Engineer: The target is a PqqD family protein from Streptomyces: MFYRISEDLVWIAEEGEVRMYDAASGEFRTLNSTAAEVWPLLAEGATTEAICTEMARRYAPEDPDWGAQVAQDVRTFLAGLAEEGIVTEEEQSVAAEGAS

The starting binder is a nanobody, numbered sequentially along its chain: QVQLVETGGGLVQAGGSLRLSCAASGRHFSRYTMAWFRQAPGTEREFVALIDFDGSTYYADSVKGRFVISRDNDKNMAYLQMNSLKSEDTAIYYCGARLLNLYTSLKQLRKSAYWGQGTQVTVSS

Co-folded model of the target and the binder:
């Protein structure tokens, strides 16, 4: 599972922020702090699991229970982006994988 | 899991002041966005103020200039100083928490935050 950025979204990541313009809605948004750390991982095409693992590594490196909480809250954030139309949840086609 | 308990509500005359407190339990309080929402009978929970874990603050237009949100990470406390109170401020006030500023909108914050049980504020004329 991963998230694909909406084709109508224009964004710039700079100085710990991600500034966004959604051309379809005309809305501007800014991600900062931890949310701005998640976005580049998503934009590089990382899976949801990979994003959660990396954020738990950054914020809870020696605390598995806290790491699980960080991971869950990252998943909730990504689902929120999808609800807002900023991204779309995707998974690889089984047909493309099953050709092997 | 963070657990939250609000205190400091009560009855106050219009024009008066109250200070609400939110005691948080659990580890890593300093990593949470803390927020206050309020709910009058027959309405949805309405955003009042928030303070991100980096200390940035945001206010609803209806309370801006009258209310001040703050936090004390050493005591695991968030506060809402309410000044110049009006009858329209009468509501149950809820303290909420969201990890690492991980929200995209106030709507998402309301849906995904951990909430306390609330404290009643009543402003009489």
């Amino acid at each position: 599972m991963f998230y694909r950025i909406s084709e109508d979204l224009v964004w710039i990541a700079e100085e710990g922020e991600v500034r966004m313009y959604d051309a379809a809605s005309g809305e501007f948004r800014t991600l900062n702090s931890t949310a701005a750390e998640v976005w580049p991982l998503l934009a590089e095409g990382a899976t949801t699991e990979a994003i959660c693992t990396e954020m738990a590594r950054r914020y809870a490196p020696e605390d598995p229970d806290w790491g699980a909480q960080v991971a869950q809250d990252v998943r909730t954030f990504l689902a929120g982006l999808a609800e807002e139309g900023i991204v779309t949840e995707e998974e690889q086609s089984v047909a493309a994988e099953g050709a092997s | 899991q963070v657990q939250l308990v609000e205190t400091g509500g009560g009855l106050v005359q219009a024009g008066g002041s109250l200070r609400l407190s939110c005691a948080a339990s659990g580890r890593h309080f300093s990593r949470y966005t803390m927020a206050w929402f309020r709910q009058a009978p027959g309405t949805e929970r309405e955003f009042v103020a928030l303070i991100d874990f980096d200390g940035s603050t945001y206010y609803a237009d209806s309370v801006k200039g009258r209310f001040v949100i703050s936090r004390d990470n050493d005591k695991n406390m968030a506060y809402l100083q309410m000044n110049s109170l009006k009858s329209e401020d009468t509501a149950i006030y809820y303290c909420g928490a969201r990890l690492l500023n991980l929200y995209t909108s106030l709507k998402q914050l309301r849906k995904s935050a951990y909430w306390g049980q609330g404290t009643q504020v009543t402003v009489s004329s």

Where does it sit?

Analyst: Mainly on the target's helices. Binder CDR1 gathers around target Trp66, while CDR3 leucines cover target Thr34, Val70 and Phe77. All structures and effects on binding here come from computation, not experiment.

Engineer: What happens with binder mutations histidine 28 to serine, aspartate 54 to glutamate and leucine 100 to valine?

Analyst: The variant is computed to be unfavorable. No reliable pose emerges. Shortening His28 and Leu100 may cost their respective packing on target Trp66 and on Thr34, Tyr59 and Val70.

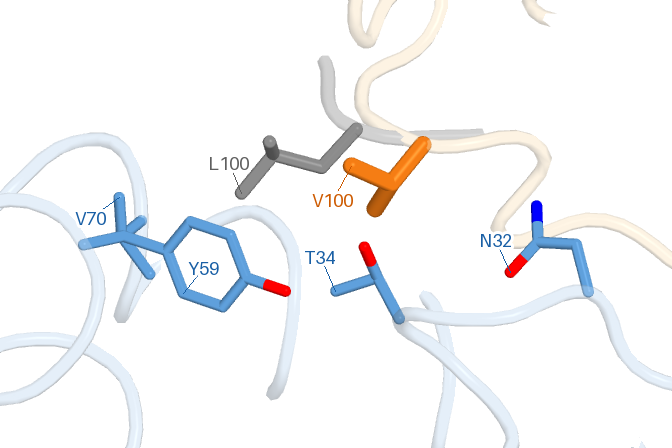
Leucine 100 to valine near target Thr34, Tyr59 and Val70, with the old side chain gray, the new orange and the target blue. Each close-up shows one of several predicted models, with close polar atoms joined by dashes; the text counts only contacts that most of the models share.

Engineer: And arginine 27 to serine, asparagine 101 to glutamine, serine 105 to threonine and tyrosine 114 to phenylalanine?

Analyst: The computed effect is neutral. Gln101 pairs backbones with target Asn32, and Thr105 keeps the hydrogen bond to target Glu84. Losing a salt bridge to target Asp63 and a hydrogen bond to Gln69 may offset the gain.

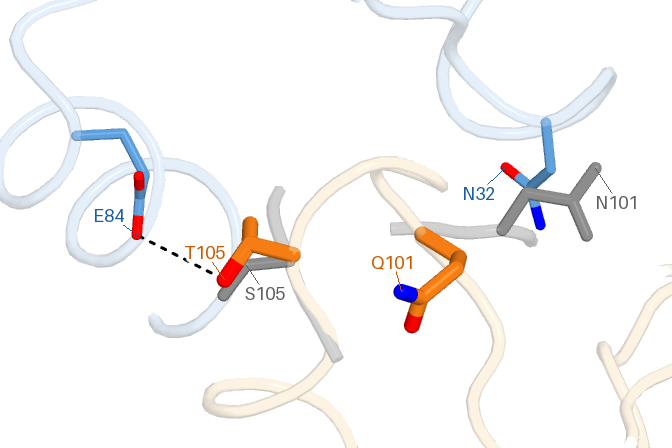
Asparagine 101 to glutamine and serine 105 to threonine, with target Asn32 and Glu84.

Engineer: Tyrosine 32 to histidine, with leucine 102 to serine?

Analyst: This is also computed to be neutral. Histidine keeps a ring against target Trp66. Ser102 gives up the leucine's hydrophobic packing, perhaps compensated by a new salt bridge from binder Arg31 to target Glu37.

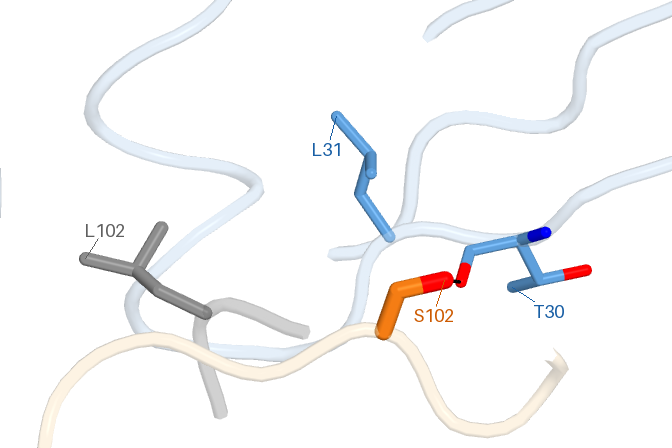
Leucine 102 to serine, with target Thr30 and Leu31.

Engineer: What about asparagine 101 to isoleucine, leucine 102 to aspartate, threonine 104 to proline and serine 112 to isoleucine?

Analyst: Predicted binding is essentially unchanged, so the starting design remains the incumbent. Positions 102 and 104 leave target Phe77 for Arg29, where the aspartate forms a salt bridge. Ile101 pairs backbones with target Asn32, while Ile112 makes no lasting contact.

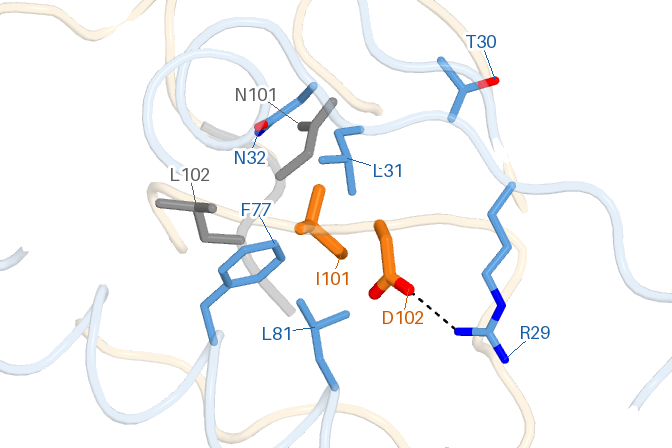
Leucine 102 to aspartate and asparagine 101 to isoleucine, with target Arg29, Asn32 and Phe77.

Engineer: Phenylalanine 53 to lysine, asparagine 101 to serine and glutamine 108 to asparagine?

Analyst: These are computed to be strongly favorable and give a new incumbent. In CDR2, the phenylalanine only grazes the target, whereas Lys53 forms a salt bridge with target Glu37 and hydrogen bonds to Thr34 and Tyr59. A flexible, positive side chain suits that polar, acidic spot.

CDR3 also settles differently: Ser101 pairs backbones with target Asn32, Leu100 reaches target Val38, and Asn108 touches only lightly. The lysine is a plausible contributor, but its share isn't isolated.

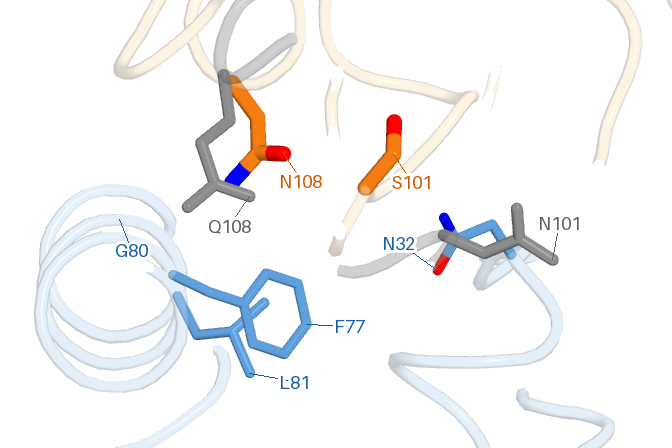
Asparagine 101 to serine and glutamine 108 to asparagine, with target Asn32, Phe77 and Gly80.

Engineer: From there, tyrosine 32 to asparagine and lysine 107 to proline?

Analyst: The pair is computed to be strongly unfavorable. The small amide loses the tyrosine's packing on target Trp66. Lys107 has little contact to lose, although proline could constrain the CDR3 backbone.

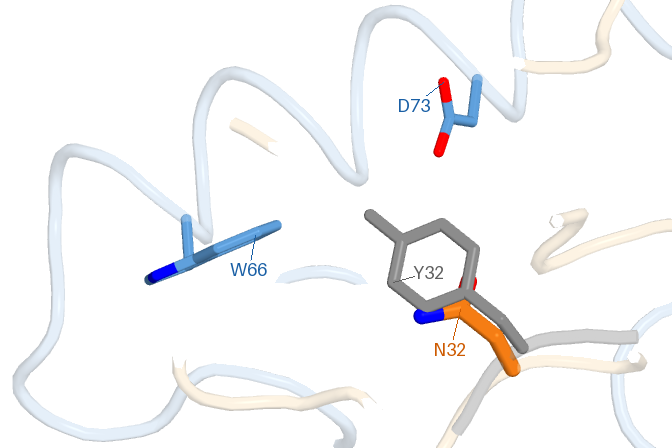
Tyrosine 32 to asparagine, with target Trp66 and Asp73.

Engineer: Leucine 99 to tyrosine, leucine 100 to threonine and tyrosine 114 to arginine?

Analyst: That is computed to be very unfavorable, with no dependable pose. In the incumbent, Leu99 lies against target Trp66 and Val70, and Leu100 against Val38, Val74 and Phe77. A bulky ring and a short polar side chain may fit this hydrophobic center poorly. Tyr114's hydrogen bond to target Gln69 is also at stake.

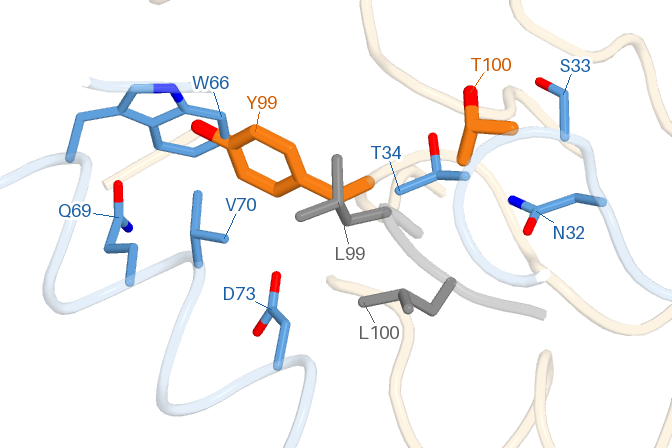
Leucine 99 to tyrosine and leucine 100 to threonine, overlaid on the incumbent's pose near target Thr34, Trp66 and Val70.

Engineer: Arginine 31 to tyrosine and threonine 104 to proline?

Analyst: Together they are computed to be favorable, and both are carried forward. Arg31 rests on target Tyr59, but tyrosine spans both Tyr59 and Trp66, bringing a ring to an aromatic patch. Position 104 shifts from target Thr30 to Arg29, and proline may stiffen the loop. It also appears in an earlier neutral variant, so its own contribution is uncertain.

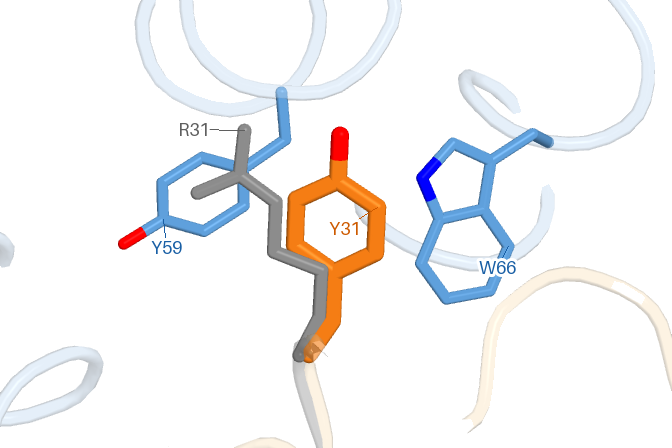
Arginine 31 to tyrosine, with target Tyr59 and Trp66.

Engineer: Tyrosine 103 to arginine, arginine 110 to glutamate, lysine 111 to arginine and serine 112 to threonine?

Analyst: This set is computed to be favorable and becomes the incumbent. Arg103 loses the tyrosine's packing on target Asn32 but keeps the backbone pairing with Thr30. Thr112, with its added methyl, now touches target Thr76. Binder Pro104 gains a backbone hydrogen bond to target Arg29, and Leu106 packs there too. Neither 110 nor 111 holds a contact, so their role is unexplained.

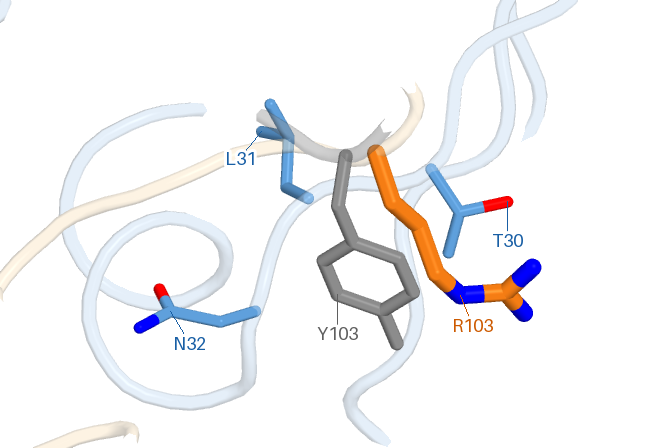
Tyrosine 103 to arginine, with target Thr30, Leu31 and Asn32.

Engineer: Lysine 53 to tyrosine and leucine 109 to tyrosine?

Analyst: The result is computed to be sharply unfavorable. Uncharged Tyr53 rests on target Ser33, without the lysine's salt bridge or hydrogen bonds, and neighboring binder Asp52 loses its bonds to that serine. Tyr109 also abandons the leucine's place on target Phe77 and Gly80.

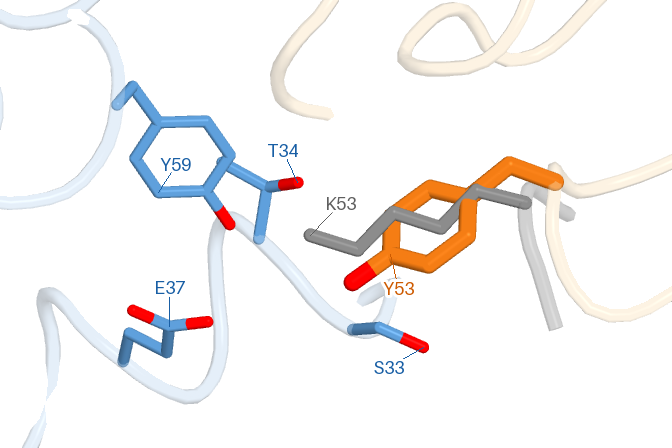
Lysine 53 to tyrosine, with target Ser33, Thr34, Glu37 and Tyr59.

Engineer: Tyrosine 32 to histidine, leucine 99 to isoleucine, leucine 102 to isoleucine and leucine 106 to phenylalanine?

Analyst: These are computed to be highly unfavorable. His32 still meets target Trp66, and Ile102 even adds target Phe77 and Leu81. However, Ile99 loses target Thr34 and Trp66, and Phe106 leaves Arg29 and Glu84. Side-chain shape probably matters here as well as hydrophobicity.

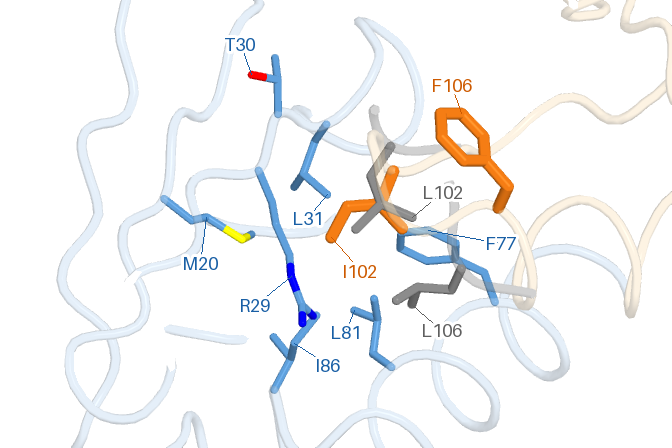
Leucine 102 to isoleucine and leucine 106 to phenylalanine, with target Arg29, Leu31, Phe77 and Leu81.

Engineer: Serine 101 to lysine and tyrosine 114 to asparagine?

Analyst: That variant is computed to be strongly unfavorable. Lys101 keeps the backbone bonds to target Asn32 but loses the one from serine's hydroxyl. Asn114 no longer bonds to target Gln69, presumably because it is too short.

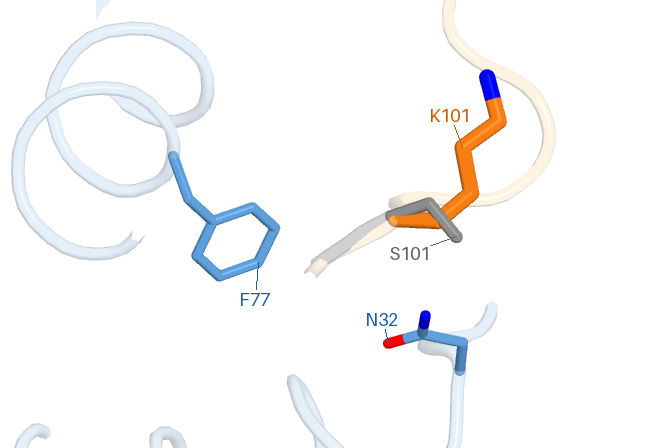
Serine 101 to lysine, with target Asn32 and Phe77.

Engineer: Tyrosine 31 to serine and proline 104 to tyrosine?

Analyst: The pair is computed to be very unfavorable. Ser31 leaves target Tyr59 and only brushes Trp66, while Tyr104 loses the proline's packing and backbone bond at target Arg29. Both ends of the interface loosen, so either could be responsible.

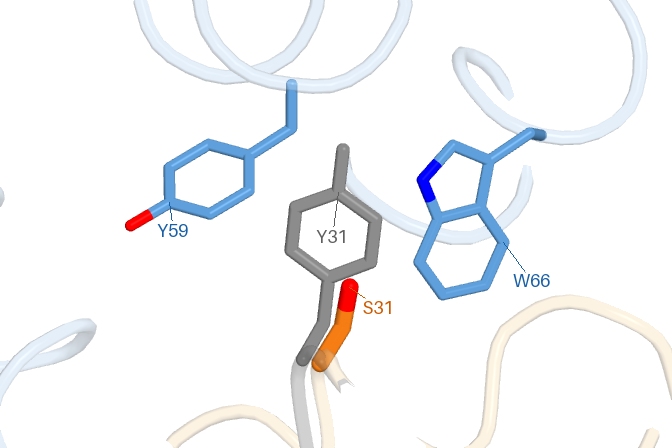
Tyrosine 31 to serine, with target Tyr59 and Trp66.

Engineer: Lysine 53 to isoleucine, leucine 106 to alanine and tyrosine 114 to threonine?

Analyst: This is computed to be unfavorable by a wide margin. Like tyrosine, Ile53 touches target Ser33 and cannot pair with Glu37, which supports a role for the charge. The smaller Ala106 and Thr114 also lose target Arg29 and Gln69, respectively.

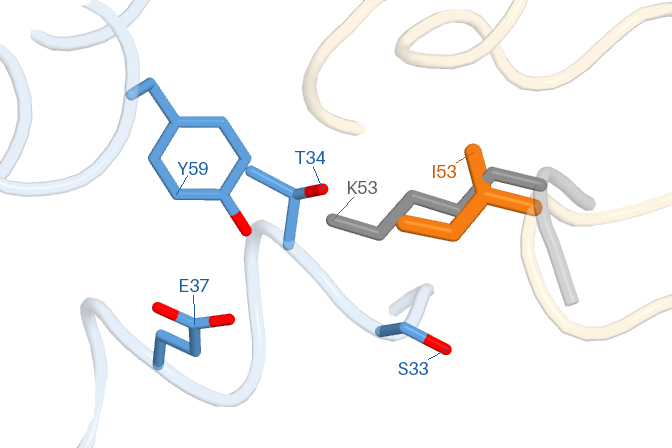
Lysine 53 to isoleucine, with target Ser33, Thr34, Glu37 and Tyr59.

Engineer: Leucine 100 to phenylalanine, serine 101 to asparagine, arginine 103 to phenylalanine and serine 105 to threonine?

Analyst: The combination is computed to be strongly unfavorable. Phe100 keeps the leucine's partners and adds target Met55, and positions 101 and 103 retain their backbone pairing. Yet Asn101 lacks serine's side-chain bond to target Asn32, Thr105 lets go of target Arg29, and binder Asp52 and Tyr31 lose contacts. The extra bulk may displace neighboring loops.

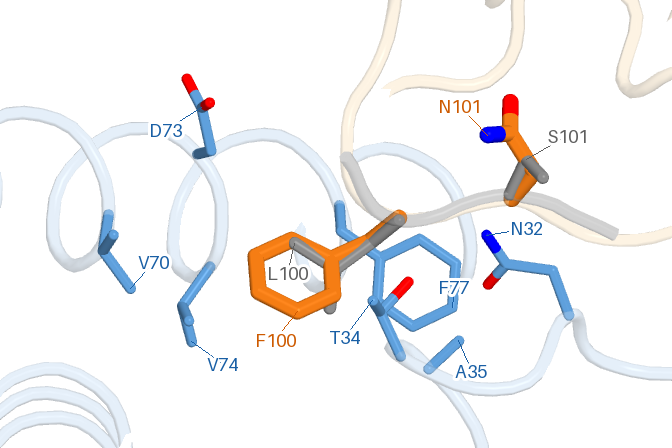
Leucine 100 to phenylalanine and serine 101 to asparagine, with target Asn32, Thr34, Val74 and Phe77.

Engineer: Threonine 33 to serine and leucine 102 to glutamine?

Analyst: They are computed to be very unfavorable. Binder position 33 loses its hydrogen bond to target Asn32 despite keeping a hydroxyl, so threonine's methyl may help orient it. Polar Gln102 keeps target Leu31 but loses Arg29, and binder leucines 99, 106 and 109 shed some packing.

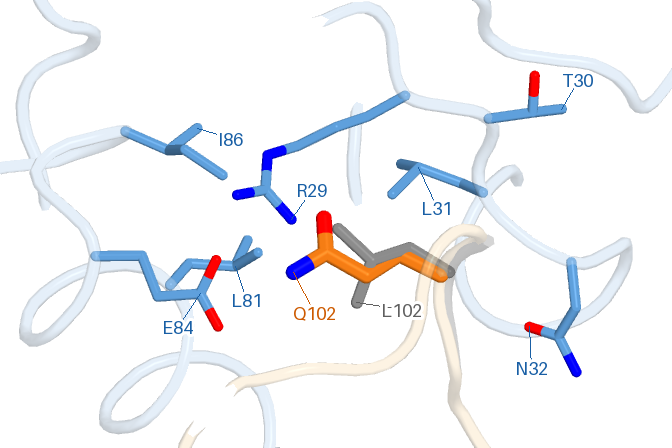
Leucine 102 to glutamine, with target Arg29, Thr30 and Leu31.

Engineer: Histidine 28 to methionine, tyrosine 32 to serine, leucine 100 to methionine and leucine 106 to glutamine?

Analyst: This variant is computed to be strongly unfavorable. The methionines preserve most packing, though Met100 misses target Val38. Ser32 loses target Trp66, as asparagine does at that position, and Gln106 loses target Arg29 and Glu84.

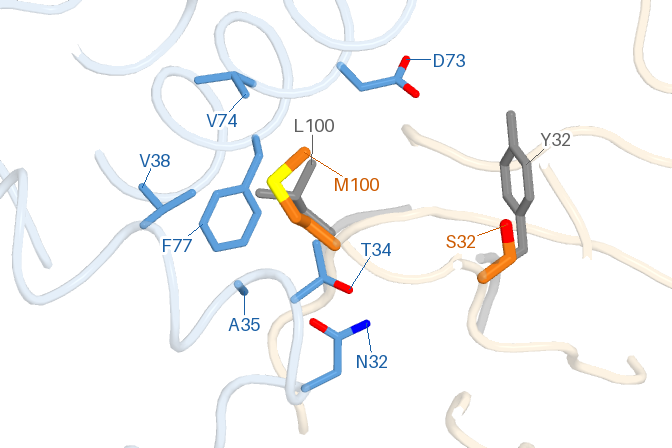
Leucine 100 to methionine and tyrosine 32 to serine, with target Thr34, Val38, Val74 and Phe77.

Engineer: Which design is best overall?

Analyst: The incumbent carrying Tyr31, Lys53, Ser101, Arg103, Pro104, Asn108, Glu110, Arg111 and Thr112. It is computed to be far more favorable than the start, with a confidently predicted interface.

Its sequence is: QVQLVETGGGLVQAGGSLRLSCAASGRHFSYYTMAWFRQAPGTEREFVALIDKDGSTYYADSVKGRFVISRDNDKNMAYLQMNSLKSEDTAIYYCGARLLSLRPSLKNLERTAYWGQGTQVTVSS

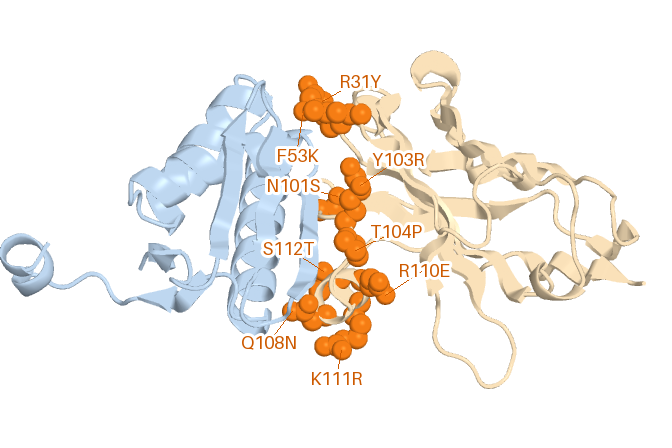
The whole final complex, with the target pale blue, the binder pale orange and side chains that differ from the start as orange spheres.

Engineer: So what does this target want from a binder?

Analyst: The predictions favor rings at binder positions 31 and 32 against target Trp66, and leucines at 99 and 100 on the hydrophobic surface between the helices. They favor lysine at 53 facing target Glu37, with Thr33, Asp52 and Ser101 hydrogen bonding around target Asn32 and Ser33.

CDR3 fares best with its backbone bonded along target Arg29 to Asn32, proline at 104 and leucines at 102, 106 and 109, while Tyr114 reaches target Gln69. The predictions discourage small polar replacements for the rings, an uncharged residue at 53, and reshaping the central leucines, even where contacts are added. Because the mutations come in groups, each single-position preference remains an inference.